Mutating a minibinder against the probable acyltransferase FabY

The target is the N-acetyltransferase domain of the probable acyltransferase FabY from Escherichia coli O157:H7.

Target sequence: YHLRVPQTEEELERYYQFRWEMLRKPLHQPKGSERDAWDAMAHHQMVVDEQGNLVAVGRLYINADNEASIRFMAVHPDVQDKGLGTLMAMTLESVARQEGVKRVTCSAREDAVEFFAKLGFVNQGEITTPTTTPIRHFLMIKPVA

Starting binder sequence: MSALERRFRRHFKNKYGLPDEKISELYEDFVKVEKKGELPKGARTAAEYFDKIYEEYKARKGR

The two are predicted to dock like this:
Amino acid sequence: YHLRVPQTEEELERYYQFRWEMLRKPLHQPKGSERDAWDAMAHHQMVVDEQGNLVAVGRLYINADNEASIRFMAVHPDVQDKGLGTLMAMTLESVARQEGVKRVTCSAREDAVEFFAKLGFVNQGEITTPTTTPIRHFLMIKPVA
Amino acid sequence: MSALERRFRRHFKNKYGLPDEKISELYEDFVKVEKKGELPKGARTAAEYFDKIYEEYKARKGR
């Protein structure tokens, strides 16, 4: 597996298509729902296998208050037990550290809370999301300095 | 200074040659827009995003 930053239009199209396929399509959300206005300013990461197939994605956005957030993290179901979620999260934390932030947050789906907790994120409670799906989300925070 | 502020100031200094005082005025306005979630759409890069912020700022000043 190889970490990459999507740079070309083709890489970005594959990156956003994967995000939609993993996170929005199963929730019956339309094309375009996988993007938001923060994407232009965000740091993006992807993992490719040896064949060049995209297997994991994630985003780190650092806001005006120097608060970093992880969103749109996904790992292909066929490779879930390979530690790629941990690799992605640690890579995004490293980006946050390089940018000088002190903590990272995420909006964790209910079924991902334990995963982030094992990585040192602390659950801050349930949050309201803009989606119309019944999936509960939780704010989680990890210090990275 | 936040990482976002550093990127913002670098963009406006390098591309537009704005004095620090003017960049600070722009940044204060940008932070209000960012906190409200009223972000410009259609930008593909950070540079495009900051340029749109500048255009919207000028429009609000009524010039």
């Amino acid at each position: 597996y190889h970490l990459r930053v999507p740079q070309t239009e083709e890489e970005l199209e594959r990156y956003y298509q994967f995000r939609w396929e993993m996170l929005r399509k199963p929730l019956h959300q339309p094309k375009g729902s996988e993007r938001d206005a923060w994407d232009a300013m965000a740091h993006h990461q992807m993992v490719v296998d040896e064949q060049g197939n995209l297997v994991a994605v994630g985003r780190l956005y650092i806001n005006a208050d120097n608060e970093a957030s992880i969103r749109f993290m996904a790992v292909h179901p066929d490779v879930q037990d390979k530690g790629l979620g941990t690799l992605m999260a640690m890579t995004l934390e490293s980006v946050a550290r390089q940018e000088g932030v002190k903590r990272v947050t995420c909006s964790a789906r209910e079924d991902a809370v334990e995963f982030f907790a094992k990585l040192g994120f602390v659950n801050q409670g349930e949050i309201t999301t803009p989606t119309t799906t019944p999936i509960r989300h939780f704010l989680m925070i990890k210090p990275v300095a | 200074m936040s990482a976002l502020e550093r990127r913002f100031r670098r963009h406006f200094k390098n591309k537009y040659g704005l004095p620090d005082e003017k960049i600070s005025e722009l940044y204060e306005d940008f932070v209000k827009v960012e906190k409200k979630g009223e972000l410009p759409k259609g930008a593909r890069t950070a540079a495009e995003y900051f340029d749109k912020i500048y255009e919207e700022y000028k429009a609000r000043k009524g010039r």

All structures and binding outcomes here are computed predictions, not measurements.

1. Does Lys35Tyr/Ala46Glu hurt binding? Yes, it is predicted to, so the starting design remains the incumbent, the best design so far. Lys35, in the binder's second helix, forms a salt bridge with target Asp65, which neutral tyrosine cannot do. Ala46, in its third helix, makes a backbone-to-backbone hydrogen bond with target Ala40, a close approach that may leave little room for glutamate. The variant has no reliable bound pose, and either mutation could be responsible.

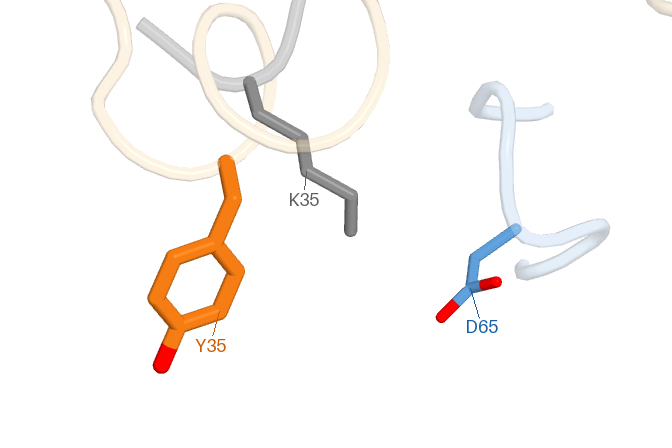
Lys35Tyr beside target Asp65, with the old side chain in gray, the new one in orange and the target in blue. The close-ups each come from a single predicted structure, whose polar contacts are dashed; some don't hold up in repeat predictions, and the text doesn't count them.

2. How does Glu34Met/Thr45Leu affect the bound state? The modelled bound state is destabilised, and the incumbent stays. Binder Glu34, in the second helix, hydrogen-bonds to target Tyr61, while the binder's loop residue Thr45 only grazes target Ala40. Methionine is a poor replacement for a carboxylate as the partner of a tyrosine hydroxyl. That may explain the loss, although the new contacts are uncertain.

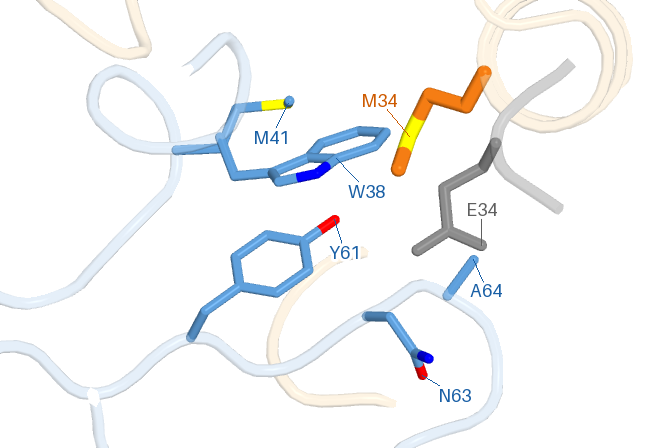
Glu34Met among target Trp38, Met41, Tyr61, Asn63 and Ala64.

3. Where does Arg7Leu/Leu39Met stand relative to the incumbent? Behind it in predicted binding, so it is dropped. Arg7, in the binder's first helix, hydrogen-bonds to the backbone of target Met41, and a leucine side chain has no donor to offer. Binder Leu39 rests against target Ala37 and Trp38 from a loop, and methionine keeps its hydrophobic character. The arginine change is chemically more drastic, but there is no dependable pose to show what either does.

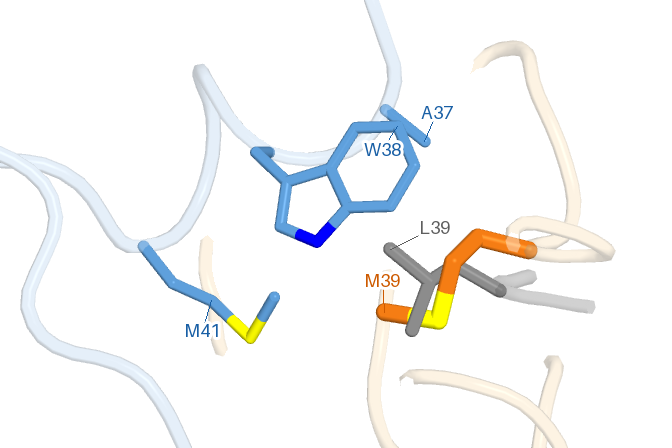
Leu39Met with target Ala37, Trp38 and Met41.

4. Is Arg6Glu/Glu34Ala positive, negative or null for affinity? Negative, by prediction, and neither mutation is kept. Arg6, in the binder's first helix, lightly touches target Glu99, so reversing its charge could bring repulsion. Alanine at binder position 34 removes the group that bonds to target Tyr61. Both explanations are inferences, since the variant cannot be placed with confidence.

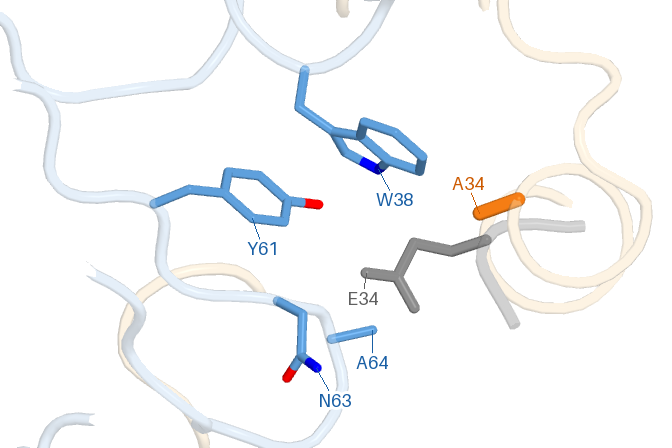
Glu34Ala with target Trp38, Tyr61, Asn63 and Ala64.

5. How does Leu4Phe/Glu34Phe look for binding? Poor: computed binding deteriorates, and the incumbent holds. Leu4, in the binder's first helix, nestles against target Asn63 and Ala64, where a strand runs into a loop. A rigid ring may fit badly there, and phenylalanine at position 34 cannot keep the hydrogen bond to target Tyr61. Where the rings would sit is unresolved.

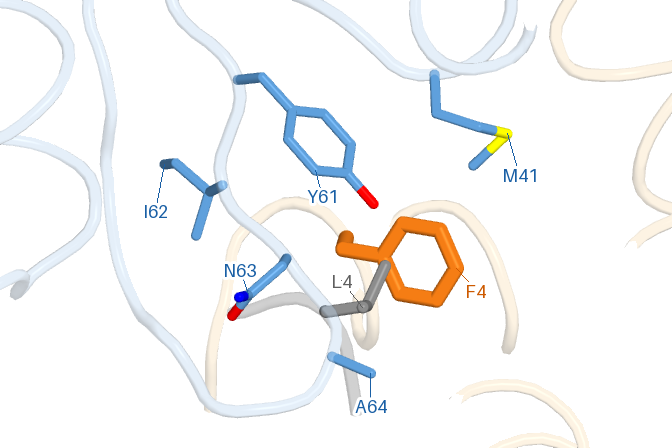
Leu4Phe with target Met41 and the stretch from Tyr61 to Ala64.

6. Does Leu4Val/Tyr27Glu reduce affinity for the target? Yes, predicted affinity falls, and the pair is discarded. Valine is shorter than leucine and less suited to a helix, so it may fail to reach target Asn63 and Ala64. Binder Tyr27, in the second helix, just brushes target Ala64, whose methyl group offers nothing to a charged glutamate. No trustworthy pose is available to check either idea.

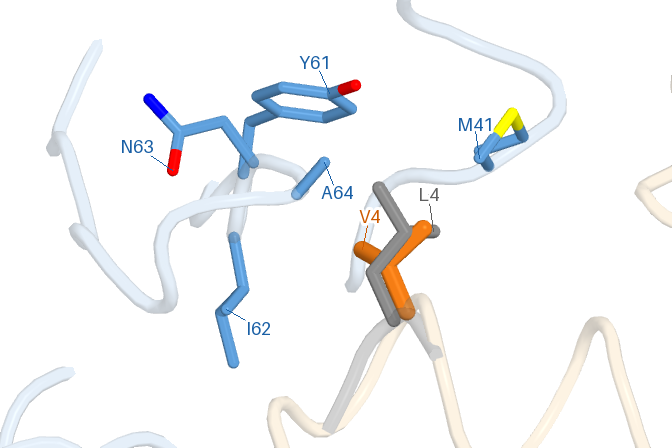
Leu4Val with target Met41, Tyr61, Ile62, Asn63 and Ala64.

7. Does Ala3Leu/Ala46Gly hurt binding? No, predicted binding is essentially unchanged, and the incumbent is retained. Ala3, in the binder's first helix, touches target Glu99 and makes a backbone hydrogen bond to target Asn66. Leucine keeps only the Glu99 contact, and binder Ser2 loses its packing against Asn66. Gly46 gives up the backbone bond to target Ala40 and merely skims Ala40 and Met41. These backbone bonds therefore appear dispensable.

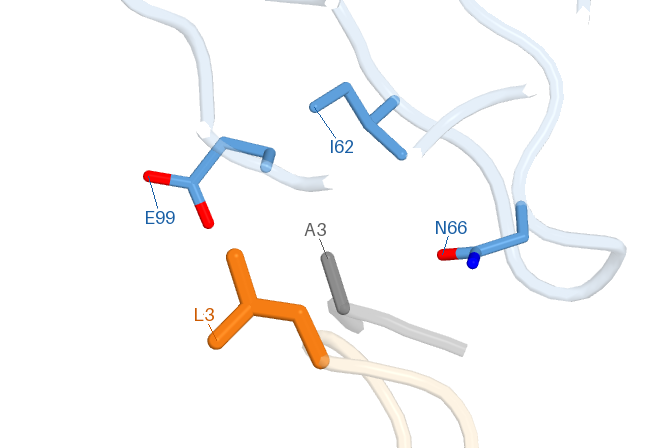
Ala3Leu with target Ile62, Asn66 and Glu99.

8. What does Ser2Asn/Glu34Met do to the bound state? It is predicted to destabilise it, so the pair is set aside. Ser2, in the binder's opening loop, lies against target Asn66, and asparagine adds polar bulk there. Methionine again removes the carboxylate that bonds to target Tyr61. The pose is uncertain, but a setback with a different partner mutation adds to the suspicion on Glu34Met.

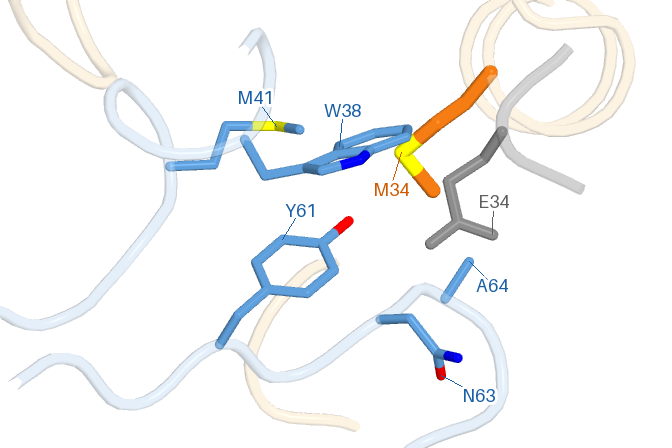
Glu34Met shown against target Trp38, Met41, Tyr61, Asn63 and Ala64.

9. Where does Phe12Met/Leu39Pro stand against the incumbent? About level in predicted binding, though with a doubtful pose, and it is not adopted. Phe12, in the binder's first helix, has no consistent contact with the target. Proline would stiffen the binder loop where Leu39 meets target Ala37 and Trp38, while keeping a nonpolar surface. The contacts cannot explain the tie.

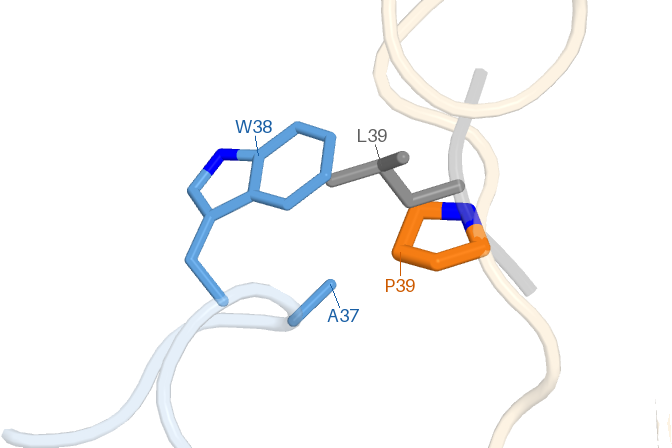
Leu39Pro beside target Ala37 and Trp38.

10. Would you rate Lys35Arg/Leu39Pro positive, negative or null for affinity? Most likely null, according to the prediction, so the incumbent stays. Binder Arg35 preserves the salt bridge that lysine makes with target Asp65, and Pro39 sits against target Ala37 and Trp38 as leucine does. Keeping a positive charge at one site and a nonpolar surface at the other seems enough to break even.

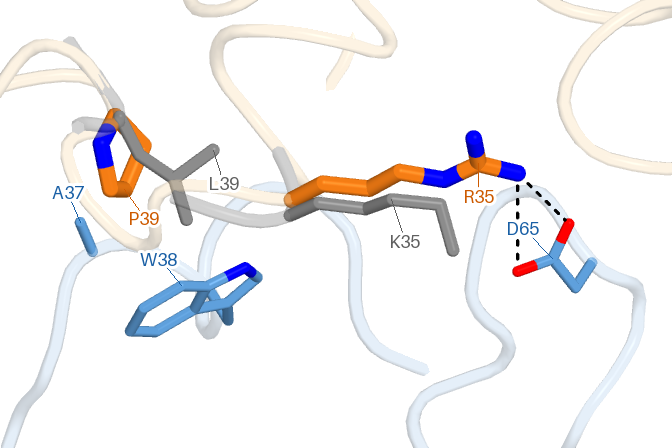
Leu39Pro and Lys35Arg with target Ala37, Trp38 and Asp65.

11. How does Leu4Tyr/Glu34Leu look for binding? Poor, with weaker modelled binding, and the incumbent is unchanged. Tyrosine brings a bulky ring to the spot where binder Leu4 fits against target Asn63 and Ala64. Leucine at position 34 cannot hydrogen-bond to target Tyr61 through its side chain. As in trial 5, no clear pose emerges and the effects cannot be separated.

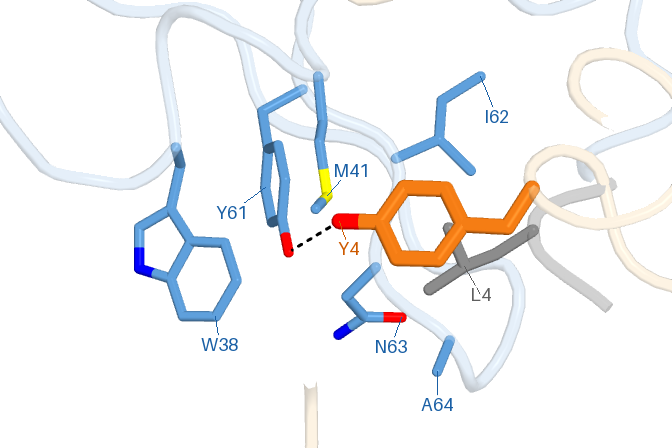
Leu4Tyr with target Trp38, Met41 and Tyr61 through Ala64.

12. Does Arg7His/Ala46Pro reduce affinity? Yes, it is expected to, and neither mutation goes forward. Histidine may be too short to reach the backbone of target Met41 as binder Arg7 does. Proline removes the amide hydrogen at binder position 46 and adds a ring where the backbone approaches target Ala40. These remain chemical arguments, because the variant's placement is unreliable.

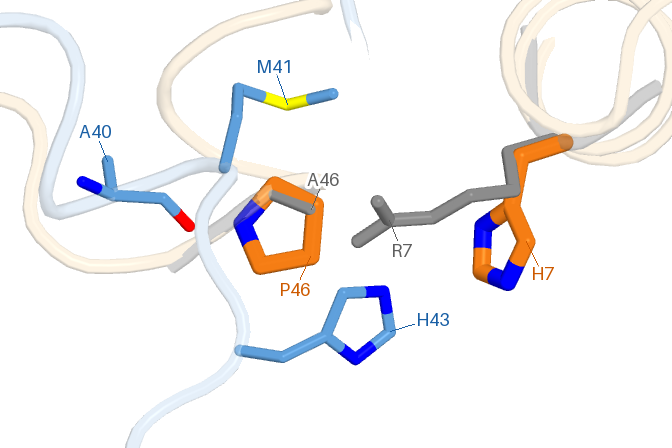
Ala46Pro and Arg7His, laid onto the earlier design's pose, with target Ala40, Met41 and His43.

13. Does Ser2Ala/Tyr49Phe hurt binding? No, it is predicted to help greatly, and this variant becomes the incumbent. Binder Ala2 lies against target Asn66 as serine does, and Phe49, in the third helix, keeps tyrosine's contacts with target Ala40 and Met41. Elsewhere, binder Glu34 gains packing against target Asn63. Each mutation removes a hydroxyl, which at position 49 may make the ring easier to bury against nonpolar side chains. This trial alone cannot divide the credit.

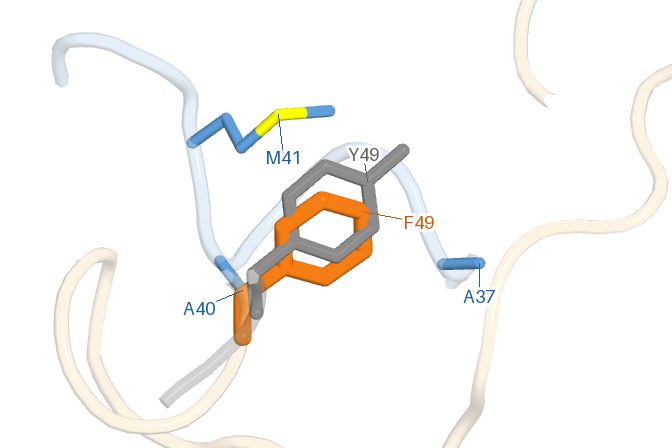
Tyr49Phe with target Ala37, Ala40 and Met41.

14. How would you describe the impact of Arg6Tyr/Arg7Ala on the bound state? The computed bound state is strongly destabilised, and the incumbent stands. The binder's first helix loses the positive charge near target Glu99, along with the side chain that bonds to the backbone of target Met41. No convincing pose results. The loss fits the earlier Arg7 replacements, though Arg6Tyr may contribute.

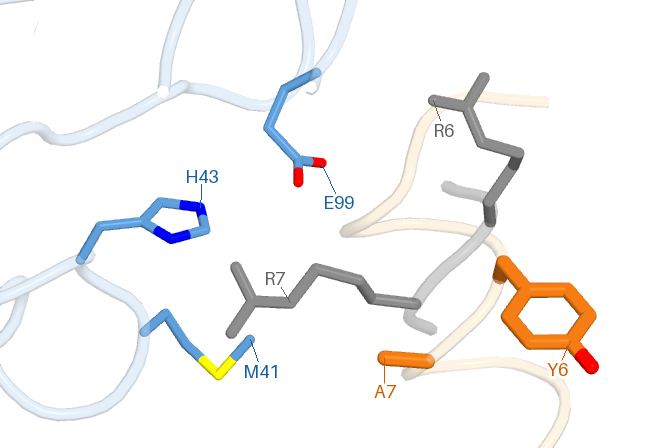
Arg7Ala and Arg6Tyr with target Met41, His43 and Glu99.

15. Where does Leu4Gly/Arg7Met stand relative to the incumbent? Far behind in predicted binding, so it is dropped. Glycine removes the binder side chain that meets target Asn63 and Ala64, and may loosen the first helix. Methionine has much of arginine's length but cannot donate its hydrogen bond to target Met41. The new contacts are unknown, and both changes could be costly.

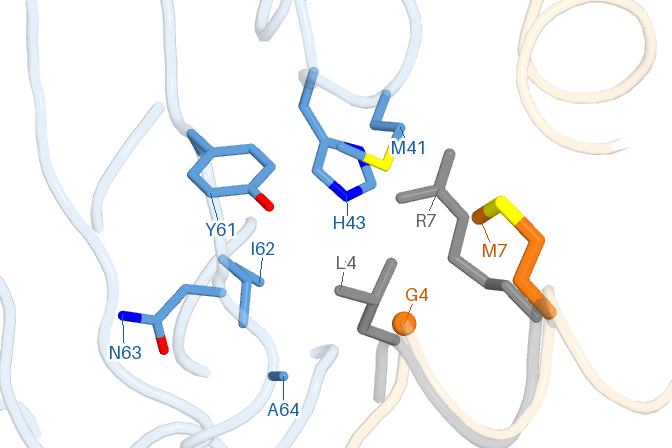
Leu4Gly and Arg7Met, laid onto the earlier design's pose, with target Met41, His43 and Tyr61 through Ala64.

16. Is Tyr27Phe/Ala46Phe positive, negative or null for affinity? Strongly negative in the prediction, and the incumbent remains. Binder position 27, in glancing contact with target Ala64, loses only a hydroxyl. Position 46 gains an entire ring where the binder's backbone bonds to target Ala40. Crowding there would fit the losses with glutamate and proline and the tolerance of glycine, but no firm pose confirms it.

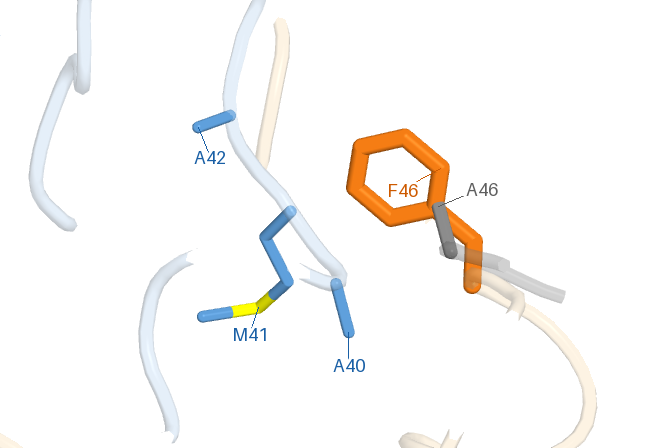
Ala46Phe with target Ala40, Met41 and Ala42.

17. How does Tyr27Trp/Phe50Leu look for binding? Very promising: predicted binding improves by a large margin, making this the new incumbent. Binder Trp27 settles against target Ala64, which tyrosine only brushes. Leu50, in the binder's third helix, keeps phenylalanine's contact with target Met41. Binder Arg7 now also presses against Met41, and Glu34 against target Tyr61, while Ala46 loses its backbone bond to target Ala40. Enlarging one side chain and trimming another may let the helices seat more snugly, though neither mutation is tested alone.

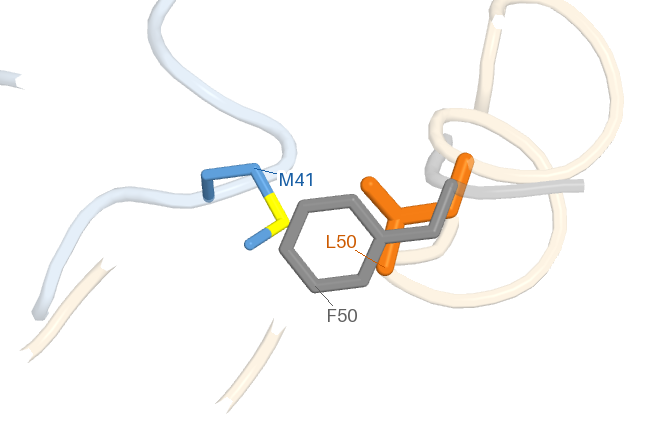
Phe50Leu beside target Met41.

18. Does Ala2Ser/Val33Ile reduce affinity? No, it leaves predicted affinity about as it is, and the incumbent is kept. Serine at binder position 2 touches target Asn66 just as alanine does. Position 33, in the binder's second helix, makes no lasting target contact as either valine or isoleucine. Restoring serine at no apparent cost suggests that Tyr49Phe supplies most of the gain in trial 13, although the other differences make this an indirect test.

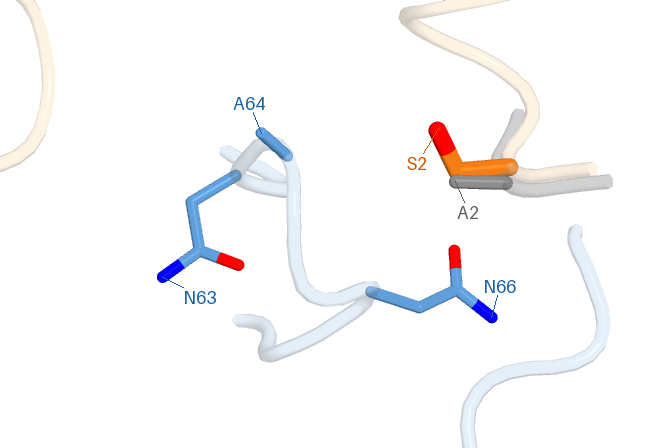
Ala2Ser with target Asn63, Ala64 and Asn66.

The best design overall comes from trial 17. It carries Ser2Ala/Tyr27Trp/Tyr49Phe/Phe50Leu, has a confidently modelled interface and is predicted to bind far better than the starting design.

Final binder sequence: MAALERRFRRHFKNKYGLPDEKISELWEDFVKVEKKGELPKGARTAAEFLDKIYEEYKARKGR

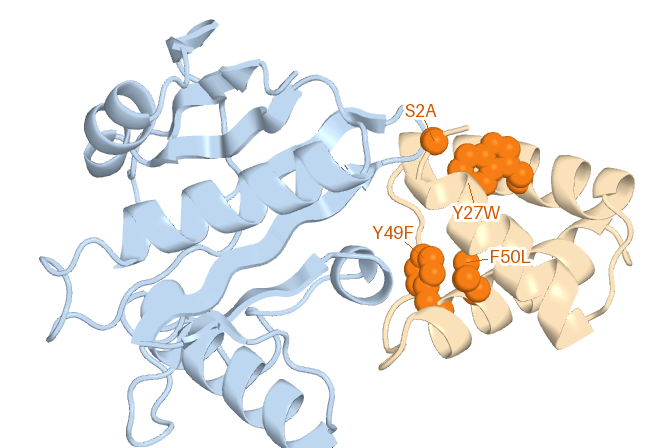
The final complex, with the target in pale blue, the binder in pale orange and the side chains that differ from the start as orange spheres.

What does this target want from a binder? The predictions favour hydrophobic cover for two patches. On the target helix bearing Ala37, Trp38, Ala40 and Met41, that cover comes from binder Phe49, Leu50 and Leu39, with proline tolerated at 39. Around target Ala64 it comes from binder Trp27, Val31 and Leu4, the last of which also reaches target Asn63 and Met41.

They also favour keeping the polar anchors, binder Arg7 donating a hydrogen bond to the backbone of target Met41, and binder Glu34 accepting hydrogen bonds from target Tyr61 and the backbone of Ala64. In the final model, binder Arg6 and Arg44 add salt bridges to target Glu99 and Glu9 respectively, while the starting bridge from binder Lys35 to target Asp65 no longer features.

The changes to avoid in the binder are replacing Arg7, making Glu34 nonpolar, shrinking Leu4 or making it aromatic, and putting a residue larger than alanine at position 46. Every variant with such a change is predicted to bind worse, though each also carries a second mutation, so the advice rests on recurring patterns.